# Fitting a minibinder to ferrous iron transport protein A

A methionine lies on one strand of ferrous iron transport protein A from Synechococcaceae, offering a greasy, flexible side chain on a surface rich in arginine. This was the site for a helical minibinder of 63 residues. The structures and outcomes here all came from computation, and no binding was measured.

Target sequence: MNLADAPLDQPLELLSLPSRPSLGNRLRAMGVKPGCHLVVVRRGRPGGILHLRMGLLDFMLRRGDAAQMEALPLSPTPGEDPPGTGGRPSPRPG

Starting binder: SRRRRNERLKKELSALIKRLKAMRRSGKASKKEIDAIWQKIFKVGYQLPDDDFMFVLQNHGML

Predicted starting complex, target first:
């Protein structure tokens, strides 16, 4: 799934960054890169700004940039059946 | 007027972001207090066009 469509408060492992080099470089400089763990804390309506959190880091993305960032759930999403979610059961240790 | 309201919202948003930064810099703010400020930041920010919201965030060194 991508970050723009991810359930709120769902622990995620990031798989990709946005294609714009300046944005991707800024995210990497903050420690936001493939393999990191984050959650979507809140989002607006279509076209809104997303609030993301990685540990103690909070950052914001336009929905269009978040849509380019693929991620896998690390645990069952809220309101879904617990087993079989995400399809990649073992992103750990690495 | 809408433009006058947006100017007021931008000033409120900037003040909230400044408070968040001061709270983080102090090292004394609880998680609950940080989350409360974030809630207010987004409550105000969602009333602005996305470009205006992002501009204020970038002006304060946020992404």
């Amino acid at each position: 799934m991508n970050l723009a469509d991810a359930p709120l408060d769902q622990p995620l492992e990031l798989l990709s960054l946005p294609s714009r080099p300046s944005l991707g470089n800024r995210l990497r400089a903050m420690g936001v890169k493939p393999g990191c763990h984050l959650v979507v804390v809140r989002r607006g309506r279509p076209g809104g700004i997303l609030h993301l959190r990685m540990g103690l880091l909070d950052f914001m993305l336009r929905r269009g940039d978040a849509a380019q960032m693929e991620a896998l759930p690390l645990s069952p999403t809220p309101g879904e059946d617990p087993p079989g979610t995400g399809g990649r059961p073992s992103p750990r240790p690495g | 007027s809408r433009r006058r309201r947006n100017e007021r919202l931008k000033k409120e948003l900037s003040a909230l972001i400044k408070r968040l930064k001061a709270m983080r810099r102090s090292g004394k703010a609880s998680k609950k207090e940080i989350d409360a400020i974030w809630q207010k930041i987004f409550k105000v920010g969602y009333q602005l066009p996305d470009d205006d919201f992002m501009f204020v965030l970038q002006n304060h060194g946020m992404l």

At the start, the binder's Trp38, Phe42, Leu57 and Met62 gathered around that methionine, target Met60. Each variant made one or two swaps in the working design, meaning the best binder so far, and was compared with it.

## 1. Arg24Leu

Arg24Leu came out about level in the prediction. Neither side chain at this position in the binder's first helix made a lasting contact with the target, and the starting sequence remained the working design.

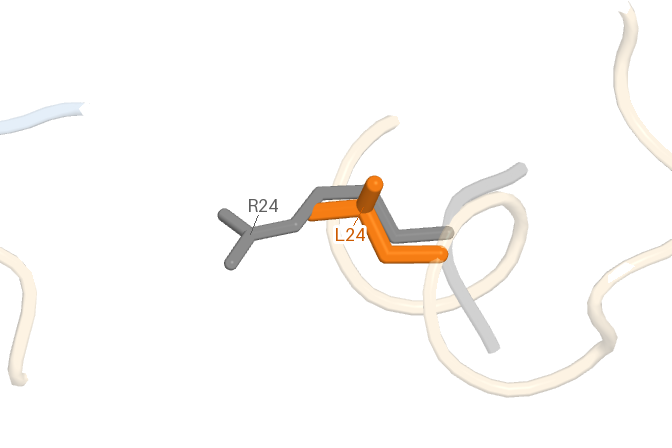
Arg24Leu, with the old side chain gray and the new one orange; target residues, blue in other close-ups, are too distant to appear. Each close-up shows one of several predicted models, with close polar atoms joined by dashes; the text goes by what most predictions agree on, which may be fewer bonds.

## 2. Gln39Val/Tyr46Arg

Gln39Val/Tyr46Arg made little difference in silico and was not kept. In the binder's second helix, valine only grazed target Arg42, as glutamine had. Arg46 traded the tyrosine's hydrogen bonds to the backbone of target Gly44 and Ile49 for a backbone hydrogen bond to target Arg45, perhaps an even exchange.

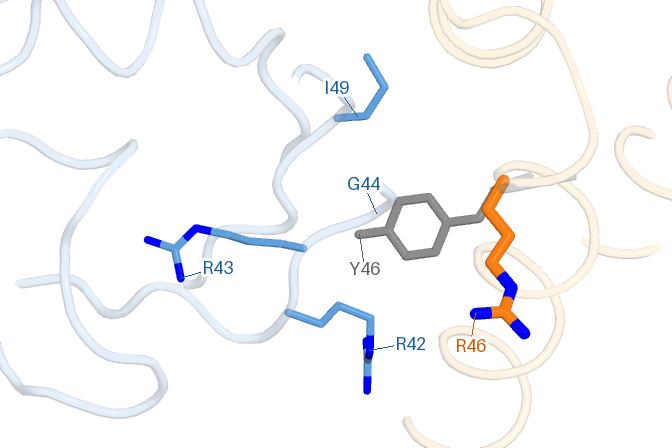
Tyr46Arg beside target Arg42, Arg43, Gly44 and Ile49.

## 3. Ile37Gln

Ile37Gln outperformed the working design in silico and was carried forward. Position 37 lay in the binder's second helix, where neither the hydrophobic isoleucine nor the polar glutamine steadily touched the target. Contacts at this position therefore did not explain the gain.

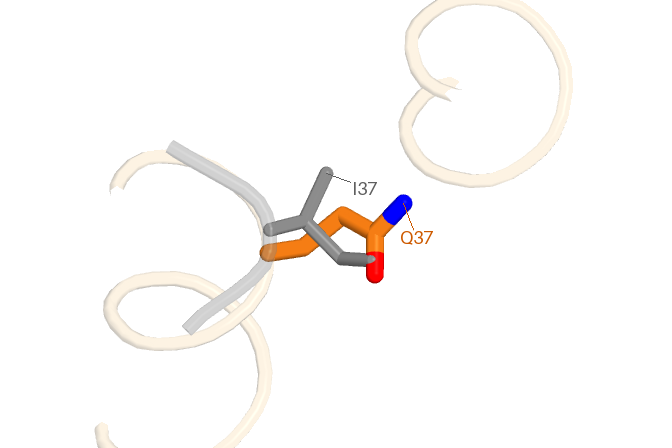
Ile37Gln, with no target residue near enough to draw.

## 4. Trp38Val/Met62Phe

Trp38Val/Met62Phe came out far behind in the prediction, with no reliable placement on the target. Binder Trp38 had rested against target His51, Asp58 and Met60 and hydrogen-bonded to Asp58. Valine offers neither a broad ring nor a side-chain donor, making it a plausible cause, although the accompanying swap in the binder's tail could have contributed.

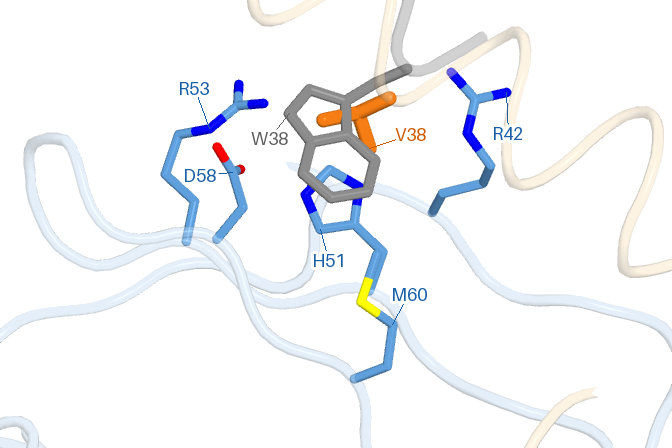
Trp38Val among target Arg42, His51, Arg53, Asp58 and Met60.

## 5. Gln39Asp/Leu63Asp

With Gln39Asp/Leu63Asp, the prediction was essentially unchanged, and the working design stayed. Binder Asp39 formed a salt bridge with target Arg42, while the binder's last residue lost its packing against target Leu23, Arg26, Met30 and Phe59. The gain may have offset the loss, or both may have mattered little.

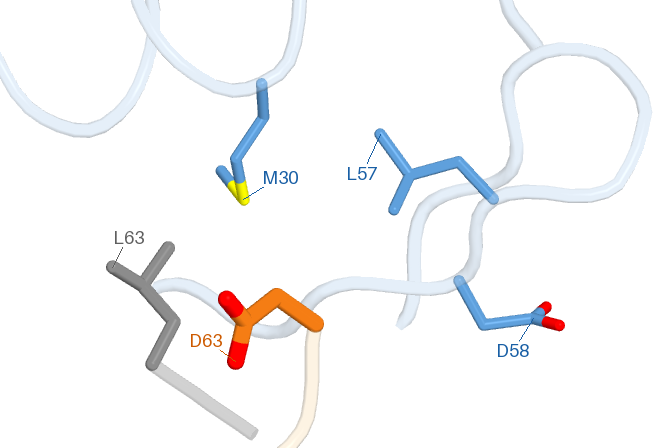
Leu63Asp near target Met30, Leu57 and Asp58, with the old binder overlaid on the new pose.

## 6. Trp38Gln/Tyr46Lys

Trp38Gln/Tyr46Lys underperformed severely in silico and gave no trustworthy complex. The binder's second helix lost the rings that had covered target His51 and Met60 at one spot and Gly44 at another. Since an earlier variant had tolerated a positive residue at binder position 46, suspicion again fell on removing the tryptophan.

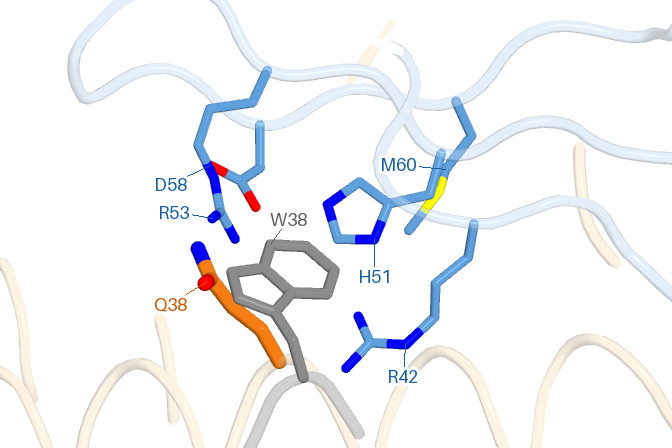
Trp38Gln with target Arg42, His51, Arg53, Asp58 and Met60.

## 7. Asp35Glu/Met54His

The Asp35Glu/Met54His variant came out behind in the prediction. Binder Glu35 kept the salt bridge to target Arg53 and added one to Arg42. In the third helix, His54 hydrogen-bonded to target Arg62, where methionine had packed against both Ile49 and Arg62. Binder Tyr46 also lost its bonds to the target backbone. The new polar contacts apparently did not repay these losses.

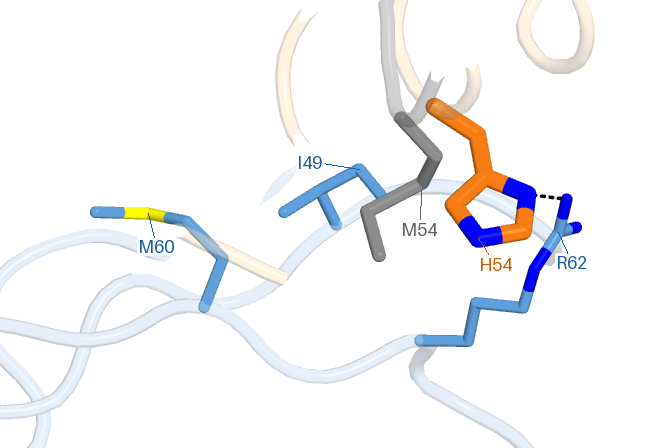
Met54His next to target Ile49, Met60 and Arg62.

## 8. Arg24Pro/Phe42Met

Arg24Pro/Phe42Met underperformed in silico. Binder Met42 still met target Arg42, His51 and Met60, though without a flat ring. Binder Arg24, which had a salt bridge to target Asp58 in the current working design, gave way to a proline that made no stable contact and can disrupt a helix. Either swap could have been responsible.

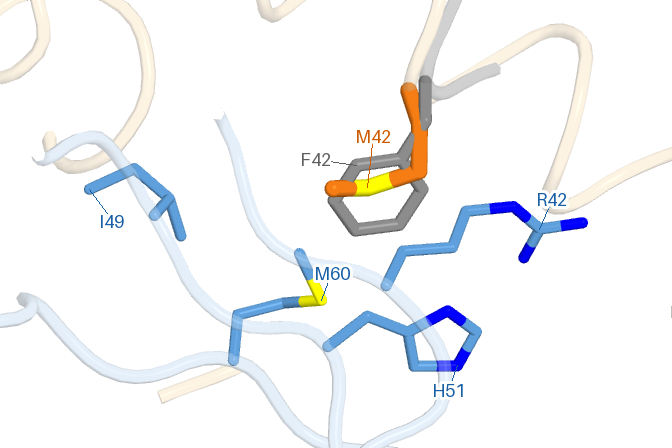
Phe42Met facing target Arg42, Ile49, His51 and Met60.

## 9. Phe42Leu/Leu63Tyr

In the prediction, Phe42Leu/Leu63Tyr fell far behind, and the binder's position became uncertain. Leucine may have underfilled the space beside target His51 and Met60, or tyrosine may have been too bulky for the patch around target Leu23 and Met30. Without a dependable structure, both remained guesses.

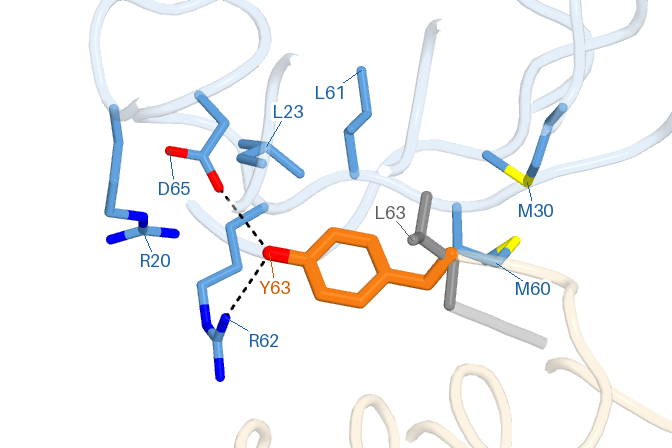
Leu63Tyr amid target residues including Leu23, Met30, Met60 and Leu61.

## 10. Asp35Phe/Leu63Glu

Asp35Phe/Leu63Glu underperformed by a wide margin in silico, leaving no convincing binding mode. The swaps removed the acid paired with target Arg53 and put a charge on the binder's hydrophobic end. An acidic end had been tolerated alongside Gln39Asp, so Asp35Phe may have done the damage, but it was not tested alone.

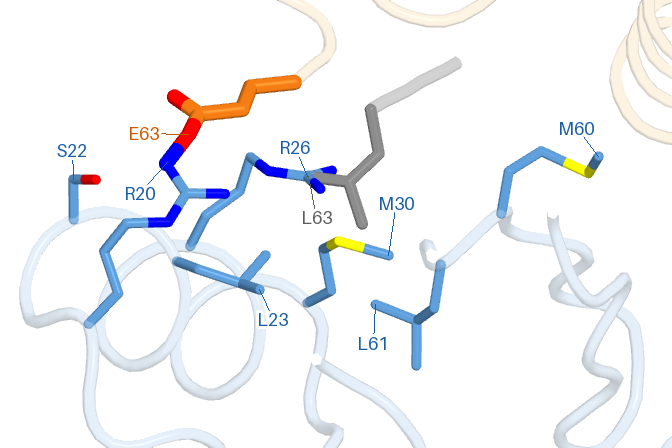
Leu63Glu with target residues including Arg20, Leu23, Arg26 and Met30.

## 11. Arg24Leu

Arg24Leu, now made in the design carrying Gln37, came out behind in the prediction. In the first variant, the arginine had no steady partner to lose. Here it had a salt bridge with target Asp58 that leucine could not replace, which probably explained why the same swap fared differently.

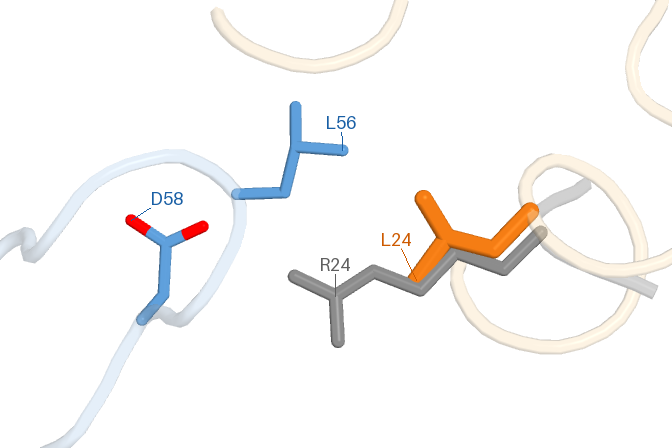
Arg24Leu near target Leu56 and Asp58.

## 12. Tyr46Gly/Met62Phe

Tyr46Gly/Met62Phe came out ahead in the prediction and became the working design. Binder Met62 had simply leaned on target Met60. Phe62 lay against target Asp58 and formed a backbone-to-backbone hydrogen bond with Met60, plausibly securing the tail along that strand.

Gly46 gave up the tyrosine's contacts for a backbone hydrogen bond to target Arg45, which also gained a salt bridge with binder Asp50. Neither swap could be credited separately.

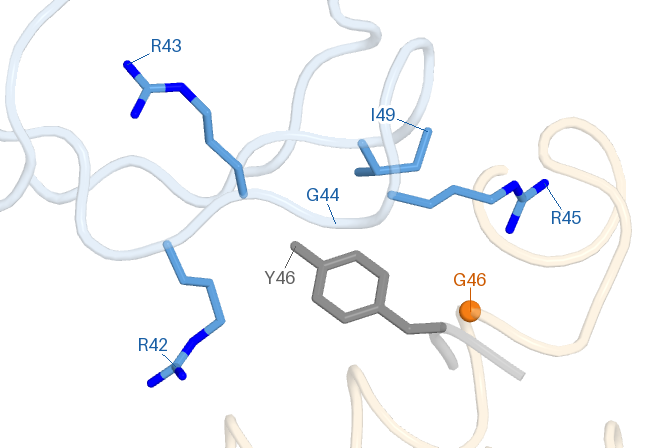
Tyr46Gly beside target Arg42, Arg43, Gly44, Arg45 and Ile49.

## 13. Arg24Glu/Gly46Asp

Arg24Glu/Gly46Asp outperformed the working design in silico, and both swaps were kept. Binder Asp46 nestled against target Arg45 in a salt bridge, a natural match for this positive loop. Glu24 had no steady contact, losing the bridge to target Asp58 but also ending a close approach between like charges at target Arg53.

The pose shifted too. Binder Asp35 switched from target Arg53 to Arg42, and binder Gln39 hydrogen-bonded to the backbone of target Arg43. The benefit may have come from this wider rearrangement.

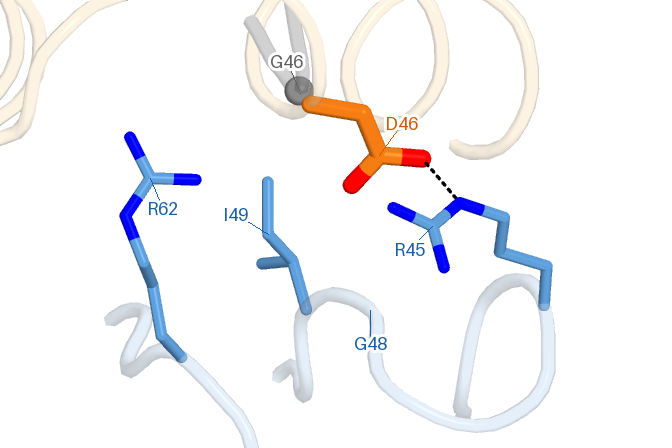
Gly46Asp with target Arg45, Gly48, Ile49 and Arg62, the old binder superimposed on the new pose.

## 14. Gly45Ala

Gly45Ala roughly tied with the working design in silico and was not adopted. The glycine's backbone hydrogen bond to target Arg62 gave way to glancing contacts with target Ile49 and Arg62. Binder Asp46 lost its bridge to target Arg45, while binder Phe53 reached target Leu61. The tie suggested that this bridge was dispensable.

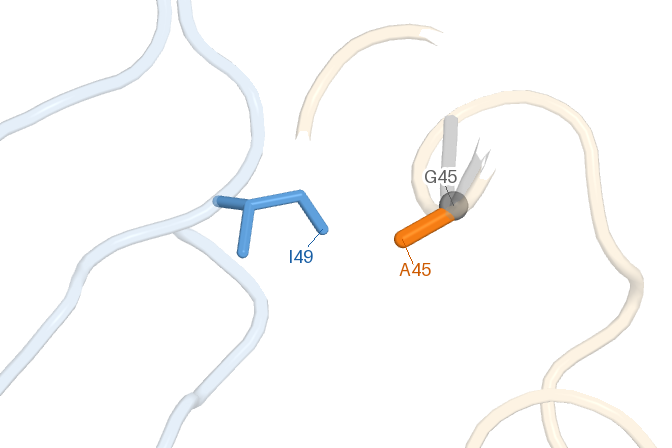
Gly45Ala next to target Ile49.

## 15. Asp46Met/Phe62Lys

Asp46Met/Phe62Lys finished far behind in the prediction. Binder Met46 touched target Gly44 and Arg45 but could form no salt bridge. Lys62 kept the backbone bond to target Met60 yet lost the ring's packing across Asp58, Phe59 and Met60. The pose also moved, bringing binder Glu24 near the like-charged target Asp58. Lost packing and repulsion may both have counted.

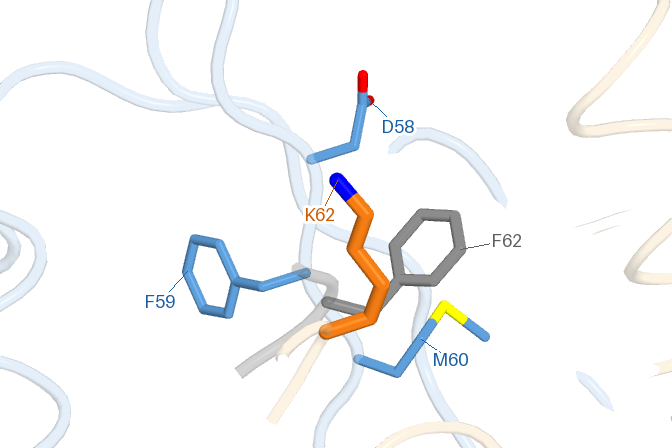
Phe62Lys against target Asp58, Phe59 and Met60.

## 16. Phe62Lys/Leu63Asp

In silico, Phe62Lys/Leu63Asp underperformed heavily. Both tail residues let go of the target, abandoning its Met60 strand and its helical residues Leu23 and Arg26. The binder shifted, and its Phe42 lost contact with target Arg43 and Leu50. A charged tail seemed poorly suited to this largely hydrophobic patch.

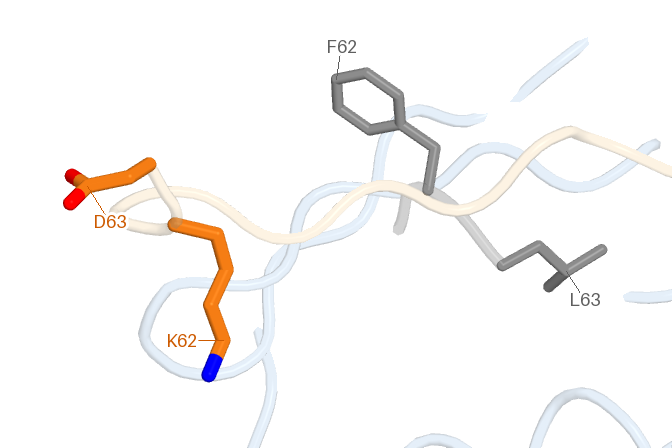
Phe62Lys/Leu63Asp, with the old binder overlaid on the new pose and no target residue close enough to show.

## 17. Phe42Tyr

Phe42Tyr came out far behind in the prediction. The ring still touched target Arg42, Arg43, Gly44 and Ile49, but no longer reached Leu50, His51 or Met60. Binder Asp46 also parted from target Arg45. Tyrosine adds only a hydroxyl, so the site probably lacked either room or a hydrogen-bond partner for it.

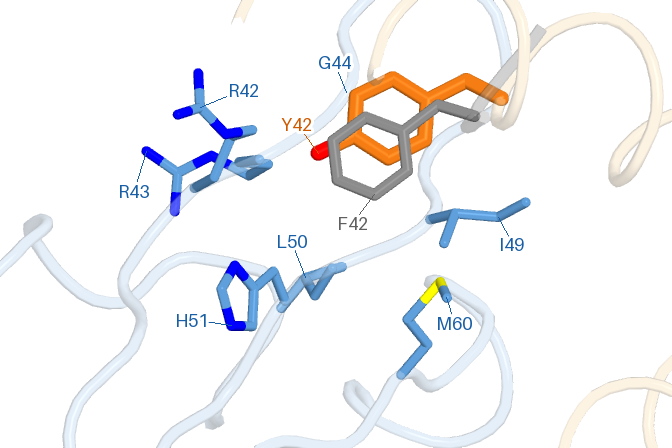
Phe42Tyr among target Arg42, Arg43, Gly44, Ile49, Leu50, His51 and Met60.

## 18. Arg3His/Lys43Arg

Arg3His/Lys43Arg left the prediction about where it was, and neither swap was kept. These positions, in the binder's first and second helices, had no persistent target contact before or after.

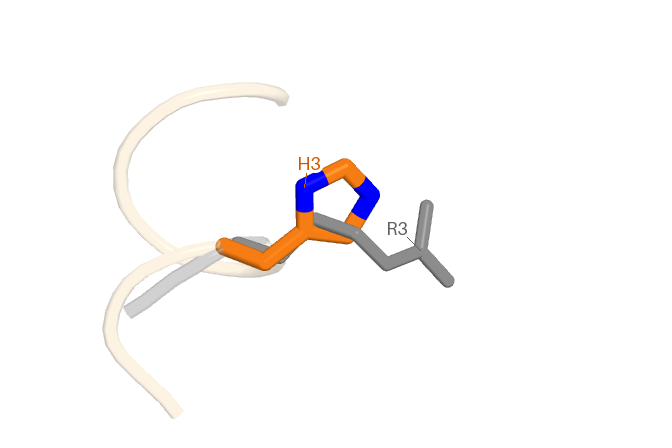
Arg3His, with no target residue within drawing distance.

## The best design

Variant 13 was the best overall and came out far ahead of the start in the prediction. Relative to that sequence, it carried Arg24Glu/Ile37Gln/Tyr46Asp/Met62Phe, and its interface was modelled with confidence.

Final binder: SRRRRNERLKKELSALIKRLKAMERSGKASKKEIDAQWQKIFKVGDQLPDDDFMFVLQNHGFL

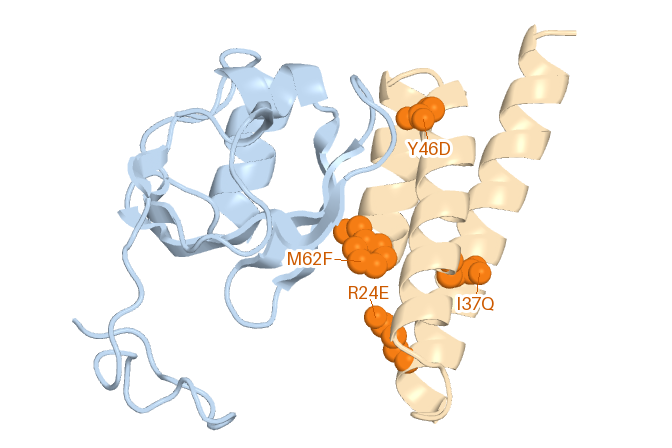
The final complex, with the target pale blue, the binder pale orange and side chains that differ from the start as orange spheres.

## What this target wants from a binder

The predictions favored an aromatic core around target Met60: binder Trp38, Phe42 and Phe62, supported by Ile41 and Leu57. The evidence was cleanest for Phe42, where even tyrosine was very costly. Trp38 and Phe62 were replaced only in paired swaps, but every such variant fell far behind. The tail fared best with Phe62 bonded through its backbone to the target strand and Leu63 against target Leu23.

Around that core, the favored design set acids against the target's arginines: Asp35 with Arg42, Asp46 with Arg45, and Asp50 with Arg20 and Arg62. Extra salt bridges did not guarantee a gain, and the preference at binder position 24 appeared to depend on the pose. Gln37 helped for reasons its contacts did not reveal.

The predictions argued against shrinking binder Trp38, replacing Phe42 or putting lysine in place of Phe62. They favored keeping the centre of the interface hydrophobic and placing complementary charges around its rim.